A binder for this site on a DNA alkylation repair enzyme from Rhodobacterales faced a mixed chemical problem. The surface was rich in lysine and arginine, whose positive charges are costly to take out of water, yet it also held exposed aromatic rings and scattered acids.

The target sequence was: MTLDEALADLRARIEPGRAEGAAAYHKVEREYLGVTNPAINEITTGWRRTLTVDERVTLADALWQTDIYEARLAAAKLLTQARIKGDAPVWALIVSWVPDFDSWAIADHVCMAGQKRLVADPTRVDTVEGWTTSDHMWTRRAALVITLPWTKQNHPKPEDLAIRDRVLGWAASYVDDREWFIQKAVAWWLRDLSKHDPDRTRAFLAAHGDRMKAFARKEAGKYLA

The starting design, a 63-residue minibinder, was: DEEDEILDFLDSMIDELAALMDEIDDDDDEIAASGLTANELFNLYWEFKFLYYSVWEYFEARR

Here is the predicted structure of the unmutated complex.
Amino acid sequence: MTLDEALADLRARIEPGRAEGAAAYHKVEREYLGVTNPAINEITTGWRRTLTVDERVTLADALWQTDIYEARLAAAKLLTQARIKGDAPVWALIVSWVPDFDSWAIADHVCMAGQKRLVADPTRVDTVEGWTTSDHMWTRRAALVITLPWTKQNHPKPEDLAIRDRVLGWAASYVDDREWFIQKAVAWWLRDLSKHDPDRTRAFLAAHGDRMKAFARKEAGKYLA
Amino acid sequence: DEEDEILDFLDSMIDELAALMDEIDDDDDEIAASGLTANELFNLYWEFKFLYYSVWEYFEARR
Repeated sequence: MTLDEALADLRARIEPGRAEGAAAYHKVEREYLGVTNPAINEITTGWRRTLTVDERVTLADALWQTDIYEARLAAAKLLTQARIKGDAPVWALIVSWVPDFDSWAIADHVCMAGQKRLVADPTRVDTVEGWTTSDHMWTRRAALVITLPWTKQNHPKPEDLAIRDRVLGWAASYVDDREWFIQKAVAWWLRDLSKHDPDRTRAFLAAHGDRMKAFARKEAGKYLA
Repeated sequence: DEEDEILDFLDSMIDELAALMDEIDDDDDEIAASGLTANELFNLYWEFKFLYYSVWEYFEARR
């Protein structure tokens, strides 16, 4: 499948007037087609059924390079899959997109694909640790969003618990960052963790809670008794 | 604090949808315990995410 064929599939689903609403919503200057998320999901599901992994990687990168909003969402969705044989090129492509992040919607779609790749190979957390010191806010935020799977284990193996503790260290390094999306990402990670490891969440809040924004501290402690 | 309660409710729905999606394998026709397909869960998850940030921006504009 060529880029032009993929773009034709997306353009066939344009809803008149929707592009202007999307541009106003996201507030980042780029091309918006006006295609709904359900339509993007339907189209990319069809592509995944007929394309090899290598073809998906090639198409996803071509879609990303257009800088079209819906094409970037489609690129992320096309790579989102739990089981991929030979997934190193998929991970490499996702990593290459992180410096381009400029919106929560694009970043979170890509991080969902990336979550699957981290679960498949947890050694990739070493790459993610390098994002935590970036000057680029969305890159720092991605380190927390992409590691959310490590909040969810009730009975973590020792290696998973070590990763959980590494990410809590990154979150601790973020507490002085006044960016709303960073404070929200810390709060989100801790809120999810509190459902599975309340003791670690309480310890974090006792040590760092005073430096968090009030909304983030409240959110992180919501489920703690 | 009614604004925080609304945002917390939306986050709770998003979290529940994420948990249901985690039960789904790569089969697009697979049906979760809720009776929804993988594509239906994916669509609902993102719909609530977009709603969350719409509501959040509405509250921020008023502060």

The binder's first helix and the loop after it offered mostly acidic side chains, while its second helix laid aromatic rings against target residues including Trp104, Met112 and Trp180. All structures and binding changes described here were computed, not measured. Each round was compared with the working design, the best one found up to that point.

## Round 1: Positions 18, 46 and 56

Changing alanine 18 to tyrosine, tryptophan 46 to leucine and tryptophan 56 to valine gave a predicted loss in affinity. Leu46, on the second helix, kept target His109 and reached Asn37 but gave up Asp108 and Met112. Val56 still met target Trp180, and Tyr18 added a hydrogen bond to target Gln115. Reduced packing at 46 may have outweighed that addition.

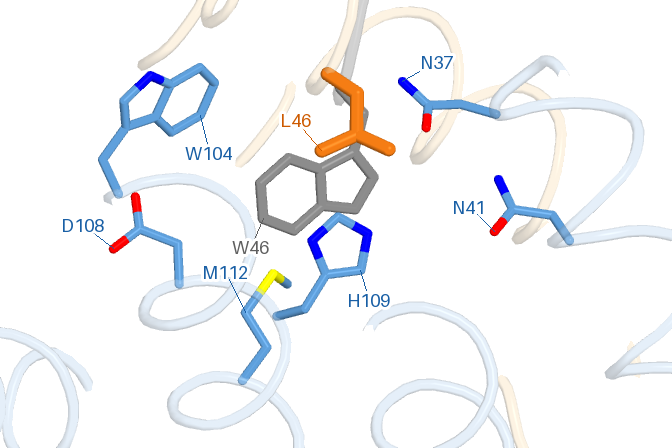
Tryptophan 46 (gray) to leucine (orange), with target residues including Asp108, His109 and Met112 in blue. Only one of the repeated predictions is pictured each time, with dashes for its possible hydrogen bonds; the description keeps to bonds found in a majority of the models.

## Round 2: Positions 15, 39, 42 and 45

The variant with aspartate 15 to leucine, asparagine 39 to leucine, phenylalanine 42 to tyrosine and tyrosine 45 to arginine was predicted to bind far worse. It could not be placed reliably, leaving only the old contacts as clues. Leucines could replace neither Asp15's salt bridges to target Arg191 and Lys195 nor Asn39's hydrogen bond to target Thr45.

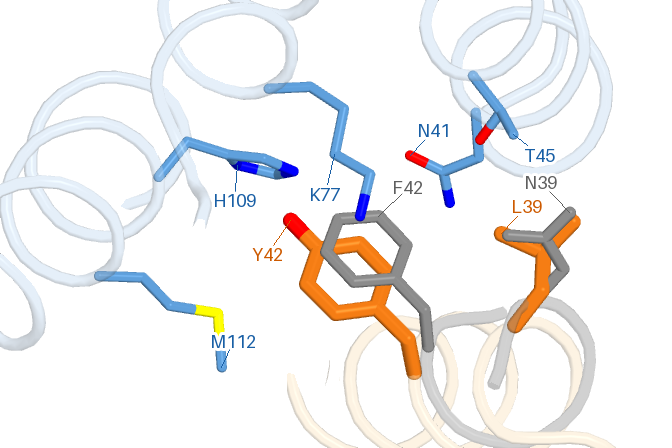
Phenylalanine 42 to tyrosine and asparagine 39 to leucine, with target Thr45, Lys77 and Met112.

## Round 3: Positions 18, 28 and 42

With alanine 18 to glycine, aspartate 28 to glutamate and phenylalanine 42 to methionine, the binder was expected to bind about as well as the working design, which was retained. Glu28, in the loop, let go of target Thr45 and Arg48. Met42 kept target Met112 but lost Asn41 and Lys77, suggesting that some contacts here were dispensable.

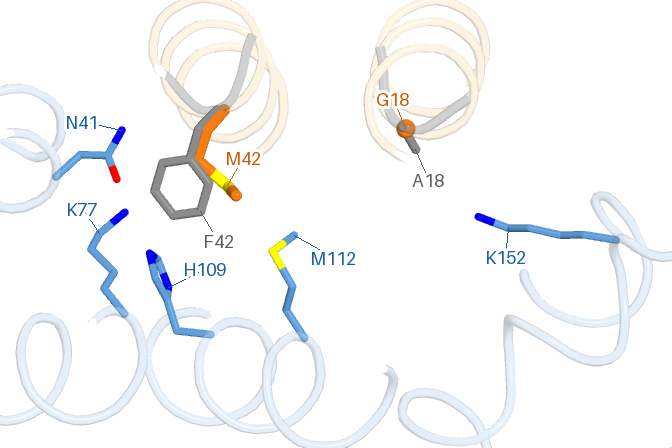
Phenylalanine 42 to methionine and alanine 18 to glycine, with target Lys77, Met112 and Lys152.

## Round 4: Positions 18, 49 and 50

Following alanine 18 to isoleucine, lysine 49 to glycine and phenylalanine 50 to isoleucine, modelled binding was far weaker. No trustworthy arrangement emerged. Lys49 had paired with target Asp108, and Phe50 had nestled among target Tyr25, His26, Asn37, Trp104 and Ala105. Removing a charge and a ring side by side plausibly undermined the second helix's hold.

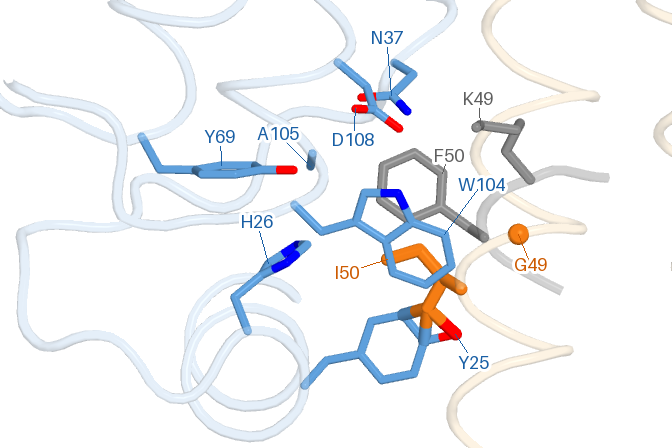
Phenylalanine 50 to isoleucine and lysine 49 to glycine, with target Tyr25, Trp104 and Asp108.

## Round 5: Positions 15, 49 and 52

The binder with aspartate 15 to glutamate, lysine 49 to glutamate and tyrosine 52 to leucine was predicted to fall far short of the working design. Its position was uncertain, but Glu49 would have faced a like charge in target Asp108, and Leu52 lacked the hydroxyl to hydrogen-bond with target Lys184.

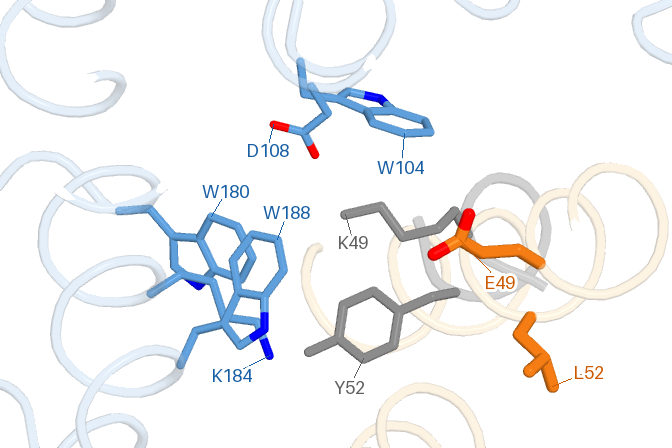
Lysine 49 to glutamate and tyrosine 52 to leucine, overlaid on the earlier pose, with target Asp108 and Lys184.

## Round 6: Positions 26, 43, 46 and 53

On changing aspartate 26 to tyrosine, asparagine 43 to phenylalanine, tryptophan 46 to leucine and tyrosine 53 to threonine, computed binding dropped steeply. The new contacts could not be read. Previously, Asp26 had hydrogen-bonded to the target backbone at Ala82 and Arg83, and Asn43 to target Asn41, while Tyr53 had rested against target Trp104, Trp180 and Phe181. Polar and aromatic contacts probably suffered together.

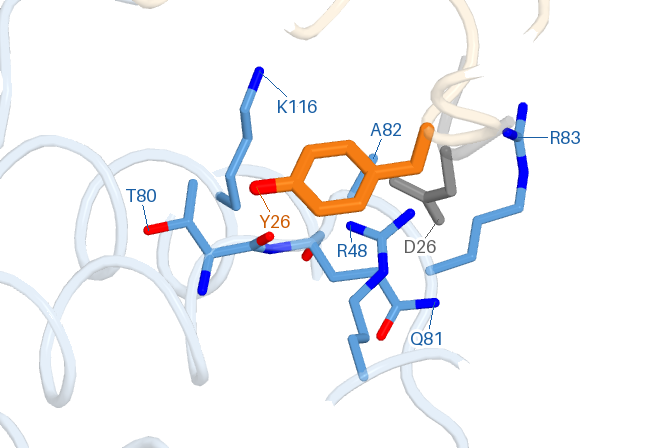
Aspartate 26 to tyrosine, overlaid on the earlier pose, with target Arg48, Ala82 and Arg83.

## Round 7: Positions 28, 43, 45 and 50

Aspartate 28 to glutamine, asparagine 43 to threonine, tyrosine 45 to tryptophan and phenylalanine 50 to tryptophan brought a large predicted loss in affinity. Without a dependable structure, the cause was conjectural. Trp50 may have crowded the space between target Tyr25 and Trp104, and neutral Gln28 could not keep the salt bridge to target Arg48.

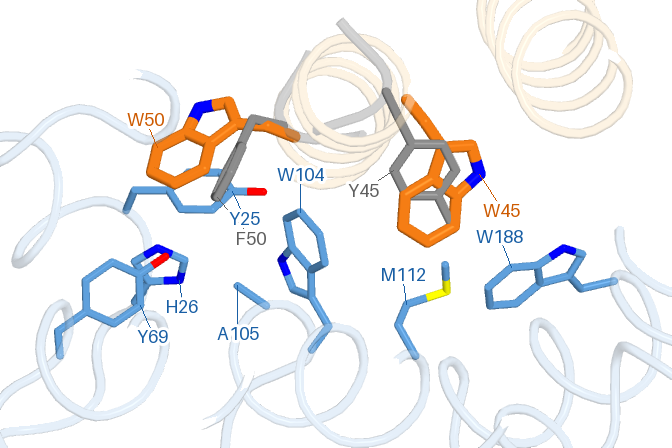
Phenylalanine 50 and tyrosine 45 each to tryptophan, with target Tyr25, Trp104 and Met112.

## Round 8: Positions 11, 39, 45 and 54

The variant with aspartate 11 to glutamate, asparagine 39 to leucine, tyrosine 45 to valine and serine 54 to valine was predicted to bind much worse. Its placement was unresolved. Asp11 had bridged target Lys184 and Arg191 close to Glu219, so a longer acid might have met more repulsion. Branched Val54 might also have crowded target Tyr25.

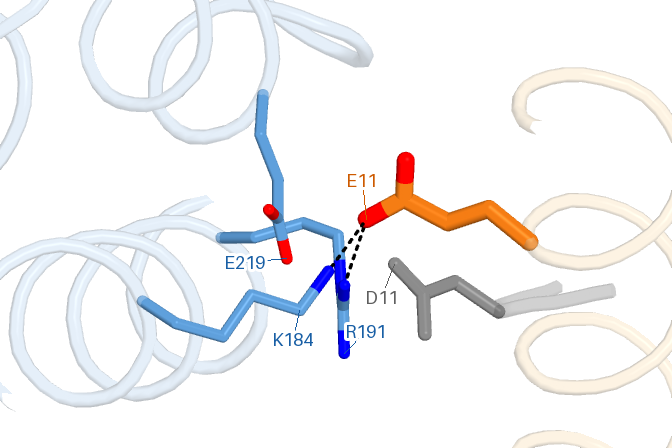
Aspartate 11 to glutamate, with target Lys184, Arg191 and Glu219.

## Round 9: Positions 19, 38 and 46

With alanine 19 to aspartate, alanine 38 to tyrosine and tryptophan 46 to phenylalanine, the binder was expected to bind more avidly, and it became the working design. Where alanine had made no lasting contact, Asp19 took over the salt bridge to target Lys195 from Asp15, which gained a hydrogen bond to target Tyr223. Phe46 kept target Asp108, His109 and Met112 and added Trp104. Tyr38 only grazed the target, so the new acid and the smaller ring seemed the likelier contributors, though neither was tested alone.

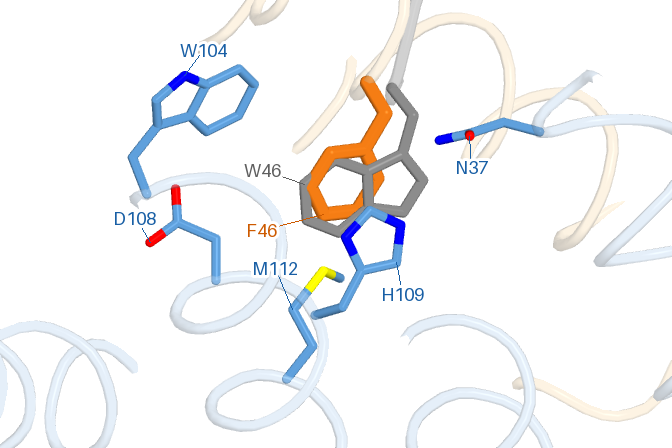
Tryptophan 46 to phenylalanine, with target Trp104, Asp108, His109 and Met112.

## Round 10: Positions 22, 39 and 47

Following aspartate 22 to glutamine, asparagine 39 to tyrosine and glutamate 47 to valine, modelled binding was less tight. Gln22 traded a salt bridge with target Lys152 for a hydrogen bond to its backbone. Tyr39 bonded to target Arg48 in place of Thr45 and Lys77. Shedding two acids may also have weakened attraction to this basic surface.

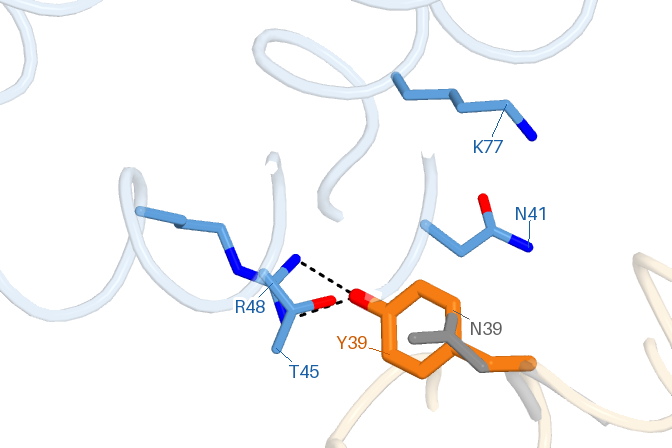
Asparagine 39 to tyrosine, with target Thr45, Arg48 and Lys77.

## Round 11: Positions 4, 11, 12 and 54

The binder with aspartate 4 to glutamate, aspartate 11 to asparagine, serine 12 to threonine and serine 54 to glycine was predicted to outbind the working design, and replaced it. The longer Glu4 formed a salt bridge with target Lys218, and Thr12 preserved a hydrogen bond to target Lys222. Asn11 surrendered salt bridges to target Lys184 and Arg191 but escaped the repulsion of Glu219. Gly54 made a backbone hydrogen bond to target Tyr25, perhaps because it could approach more closely. The gain could not be assigned to one substitution.

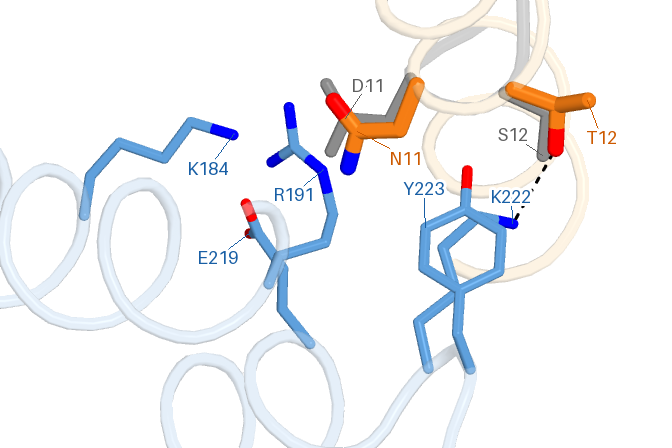
Aspartate 11 to asparagine and serine 12 to threonine, with target Arg191, Glu219 and Lys222.

## Round 12: Positions 19, 38, 50 and 56

On changing aspartate 19 to tryptophan, tyrosine 38 to tryptophan, phenylalanine 50 to leucine and tryptophan 56 to glycine, computed binding went down. Leu50 lost target His26, Asn37 and Ala105, and Gly56 largely vacated target Trp180 and Phe181. Trp19 lay against target Lys195 without pairing with its charge. The packing added by the new tryptophans apparently did not compensate.

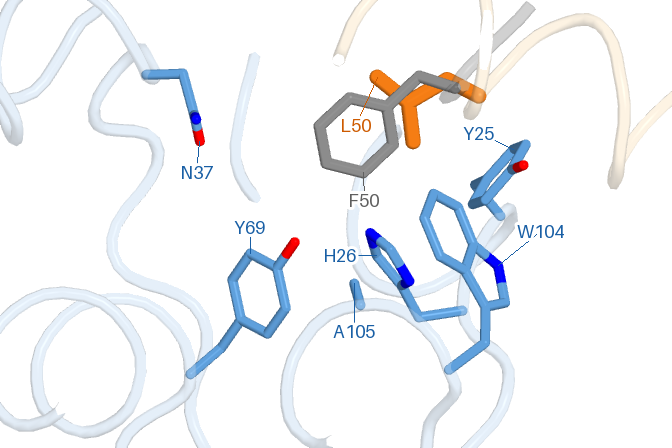
Phenylalanine 50 to leucine, with target Tyr25, His26, Asn37 and Trp104.

## Round 13: Positions 4, 26, 42 and 49

Glutamate 4 to glutamine, aspartate 26 to proline, phenylalanine 42 to leucine and lysine 49 to arginine made no real difference to predicted affinity and were not kept. Gln4 lost its pairing with target Lys218, Pro26 lost aspartate's hydrogen bonds, and Leu42 held only target Met112. Arg49 preserved the bridge to target Asp108 and reached Trp188, possibly offsetting those losses despite approaching target Arg141.

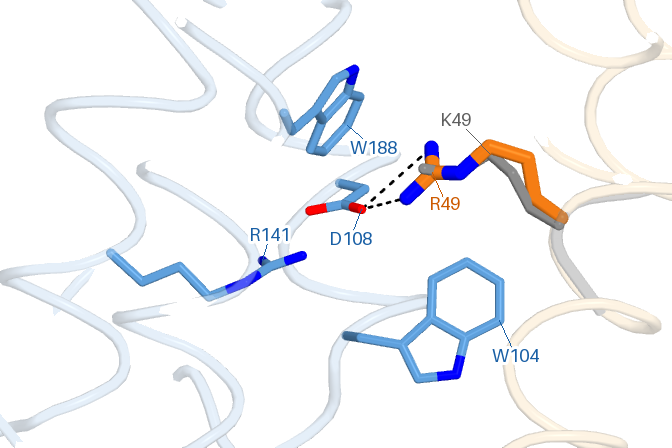
Lysine 49 to arginine, with target Asp108, Arg141 and Trp188.

## Round 14: Positions 8, 26 and 38

The variant with aspartate 8 to glutamate, aspartate 26 to leucine and tyrosine 38 to tryptophan was predicted to bind about the same, so the working design stood. Glu8 added a salt bridge to target Arg191, and Trp38 settled against target Met112. Leu26 exchanged hydrogen bonds for packing with target Thr80 and Lys116. Gains and losses seemed to cancel.

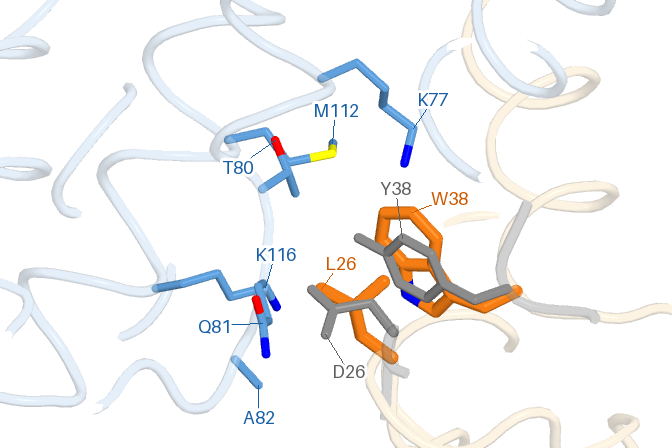
Aspartate 26 to leucine and tyrosine 38 to tryptophan, with target Thr80, Met112 and Lys116.

## Round 15: Positions 19, 28, 38 and 39

With aspartate 19 to glutamine, aspartate 28 to isoleucine, tyrosine 38 to glutamine and asparagine 39 to leucine, the binder was expected to bind far less avidly. No clear binding mode appeared. The two acids had paired with target Lys195, Arg48 and Arg49, and losing them along with Asn39's hydrogen bonds probably left too few polar partners.

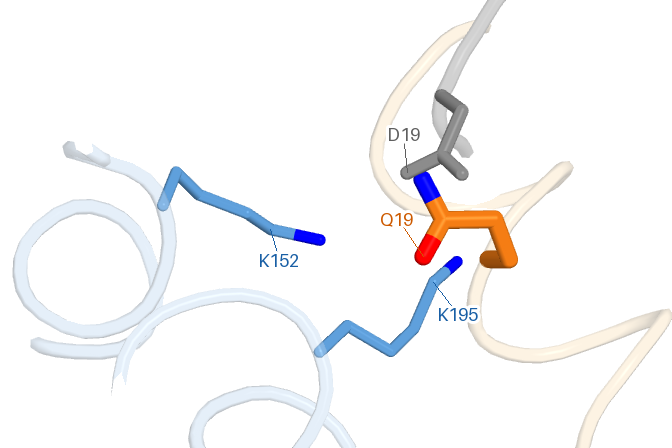
Aspartate 19 to glutamine, overlaid on the earlier pose, with target Lys152 and Lys195.

## Round 16: Positions 26, 28 and 38

Following aspartate 26 to glycine, aspartate 28 to tyrosine and tyrosine 38 to isoleucine, modelled binding weakened. Tyr28 leaned on target Thr80 instead of bridging Arg48 and Arg49, and Gly26 merely brushed the target. Other rounds had tolerated losing Asp26, so the further loss of charge, or glycine's flexibility, may have mattered.

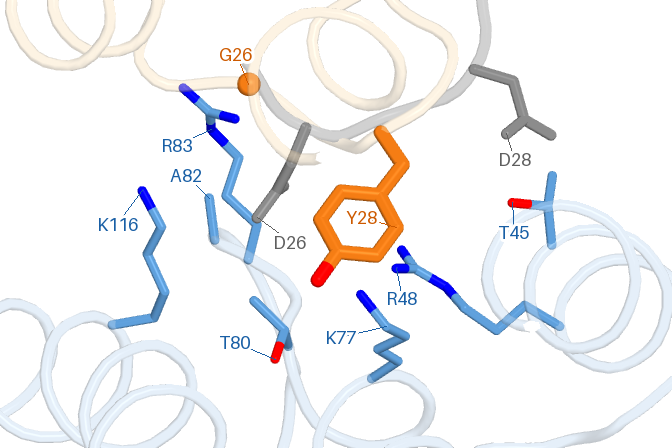
Aspartate 26 to glycine and aspartate 28 to tyrosine, with target Arg48, Thr80 and Arg83.

## Round 17: Positions 8, 21, 46 and 54

The binder with aspartate 8 to valine, methionine 21 to tryptophan, phenylalanine 46 to methionine and glycine 54 to alanine was predicted to underperform the working design by a wide margin. Val8 lost the salt bridge to target Lys222, Met46 lost target Asp108 and Met112, and Ala54 lost the hydrogen bond to target Tyr25. Damage on both helices probably accumulated.

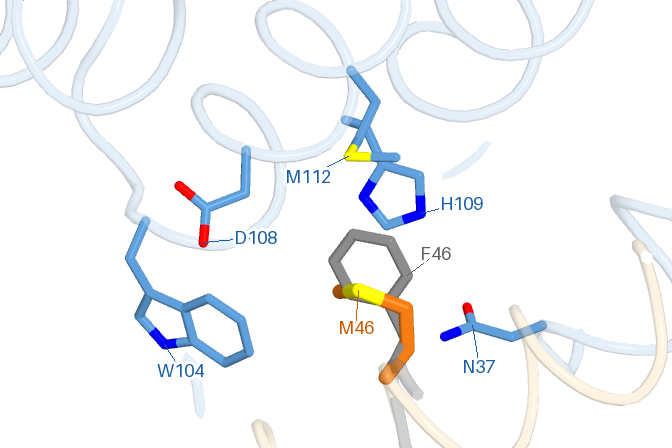
Phenylalanine 46 to methionine, with target Trp104, Asp108, His109 and Met112.

## Round 18: Positions 46, 49, 50 and 56

On changing phenylalanine 46 to tyrosine, lysine 49 to glycine, phenylalanine 50 to leucine and tryptophan 56 to tyrosine, computed binding fell. Tyr46 found a hydrogen bond to target Tyr69 but left Asp108 and Met112. That bond apparently could not make up for the missing salt bridge at 49 and thinner packing at 50 and 56.

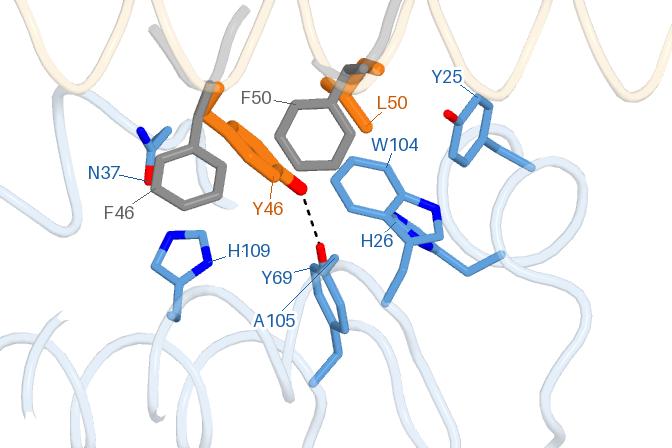
Phenylalanine 46 to tyrosine and phenylalanine 50 to leucine, with target Tyr25, Tyr69 and Trp104.

## What the predictions favored

The best predicted design came from round 11 and carried the substitutions of rounds 9 and 11: DEEEEILDFLNTMIDELADLMDEIDDDDDEIAASGLTYNELFNLYFEFKFLYYGVWEYFEARR

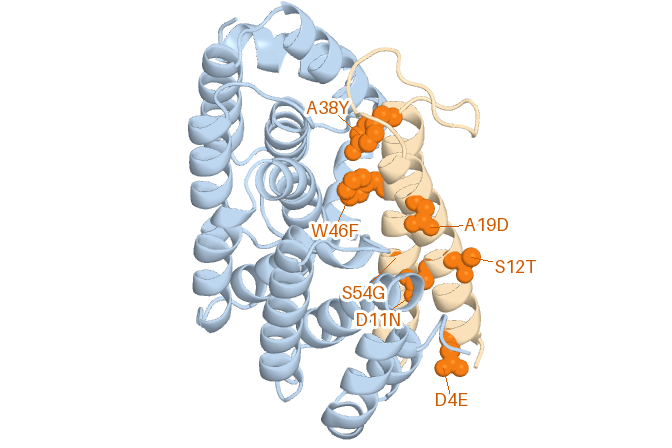
The final complex, with the target pale blue, the binder pale orange and side chains changed from the start as orange spheres.

Because substitutions always came in groups, preferences at single positions remained inferences. On the second helix, the predictions favored phenylalanines at 46 and 50 around target Trp104, a positive charge at 49 for target Asp108, aromatic rings at 53 and 56 against target Trp180, a small polar residue at 39 and glycine at 54. Elsewhere they favored acids at 8, 15, 19, 22 and 28 facing the target's lysines and arginines, with neutral asparagine accepted at 11 near target Glu219.

Positions 26 and 42 tolerated some nonpolar replacements. The changes to avoid were swapping the rings at 46 or 50 for aliphatic chains, removing or reversing the charge at 49, putting leucine at 39, and stripping several acids from positions 19, 22 and 28 at once.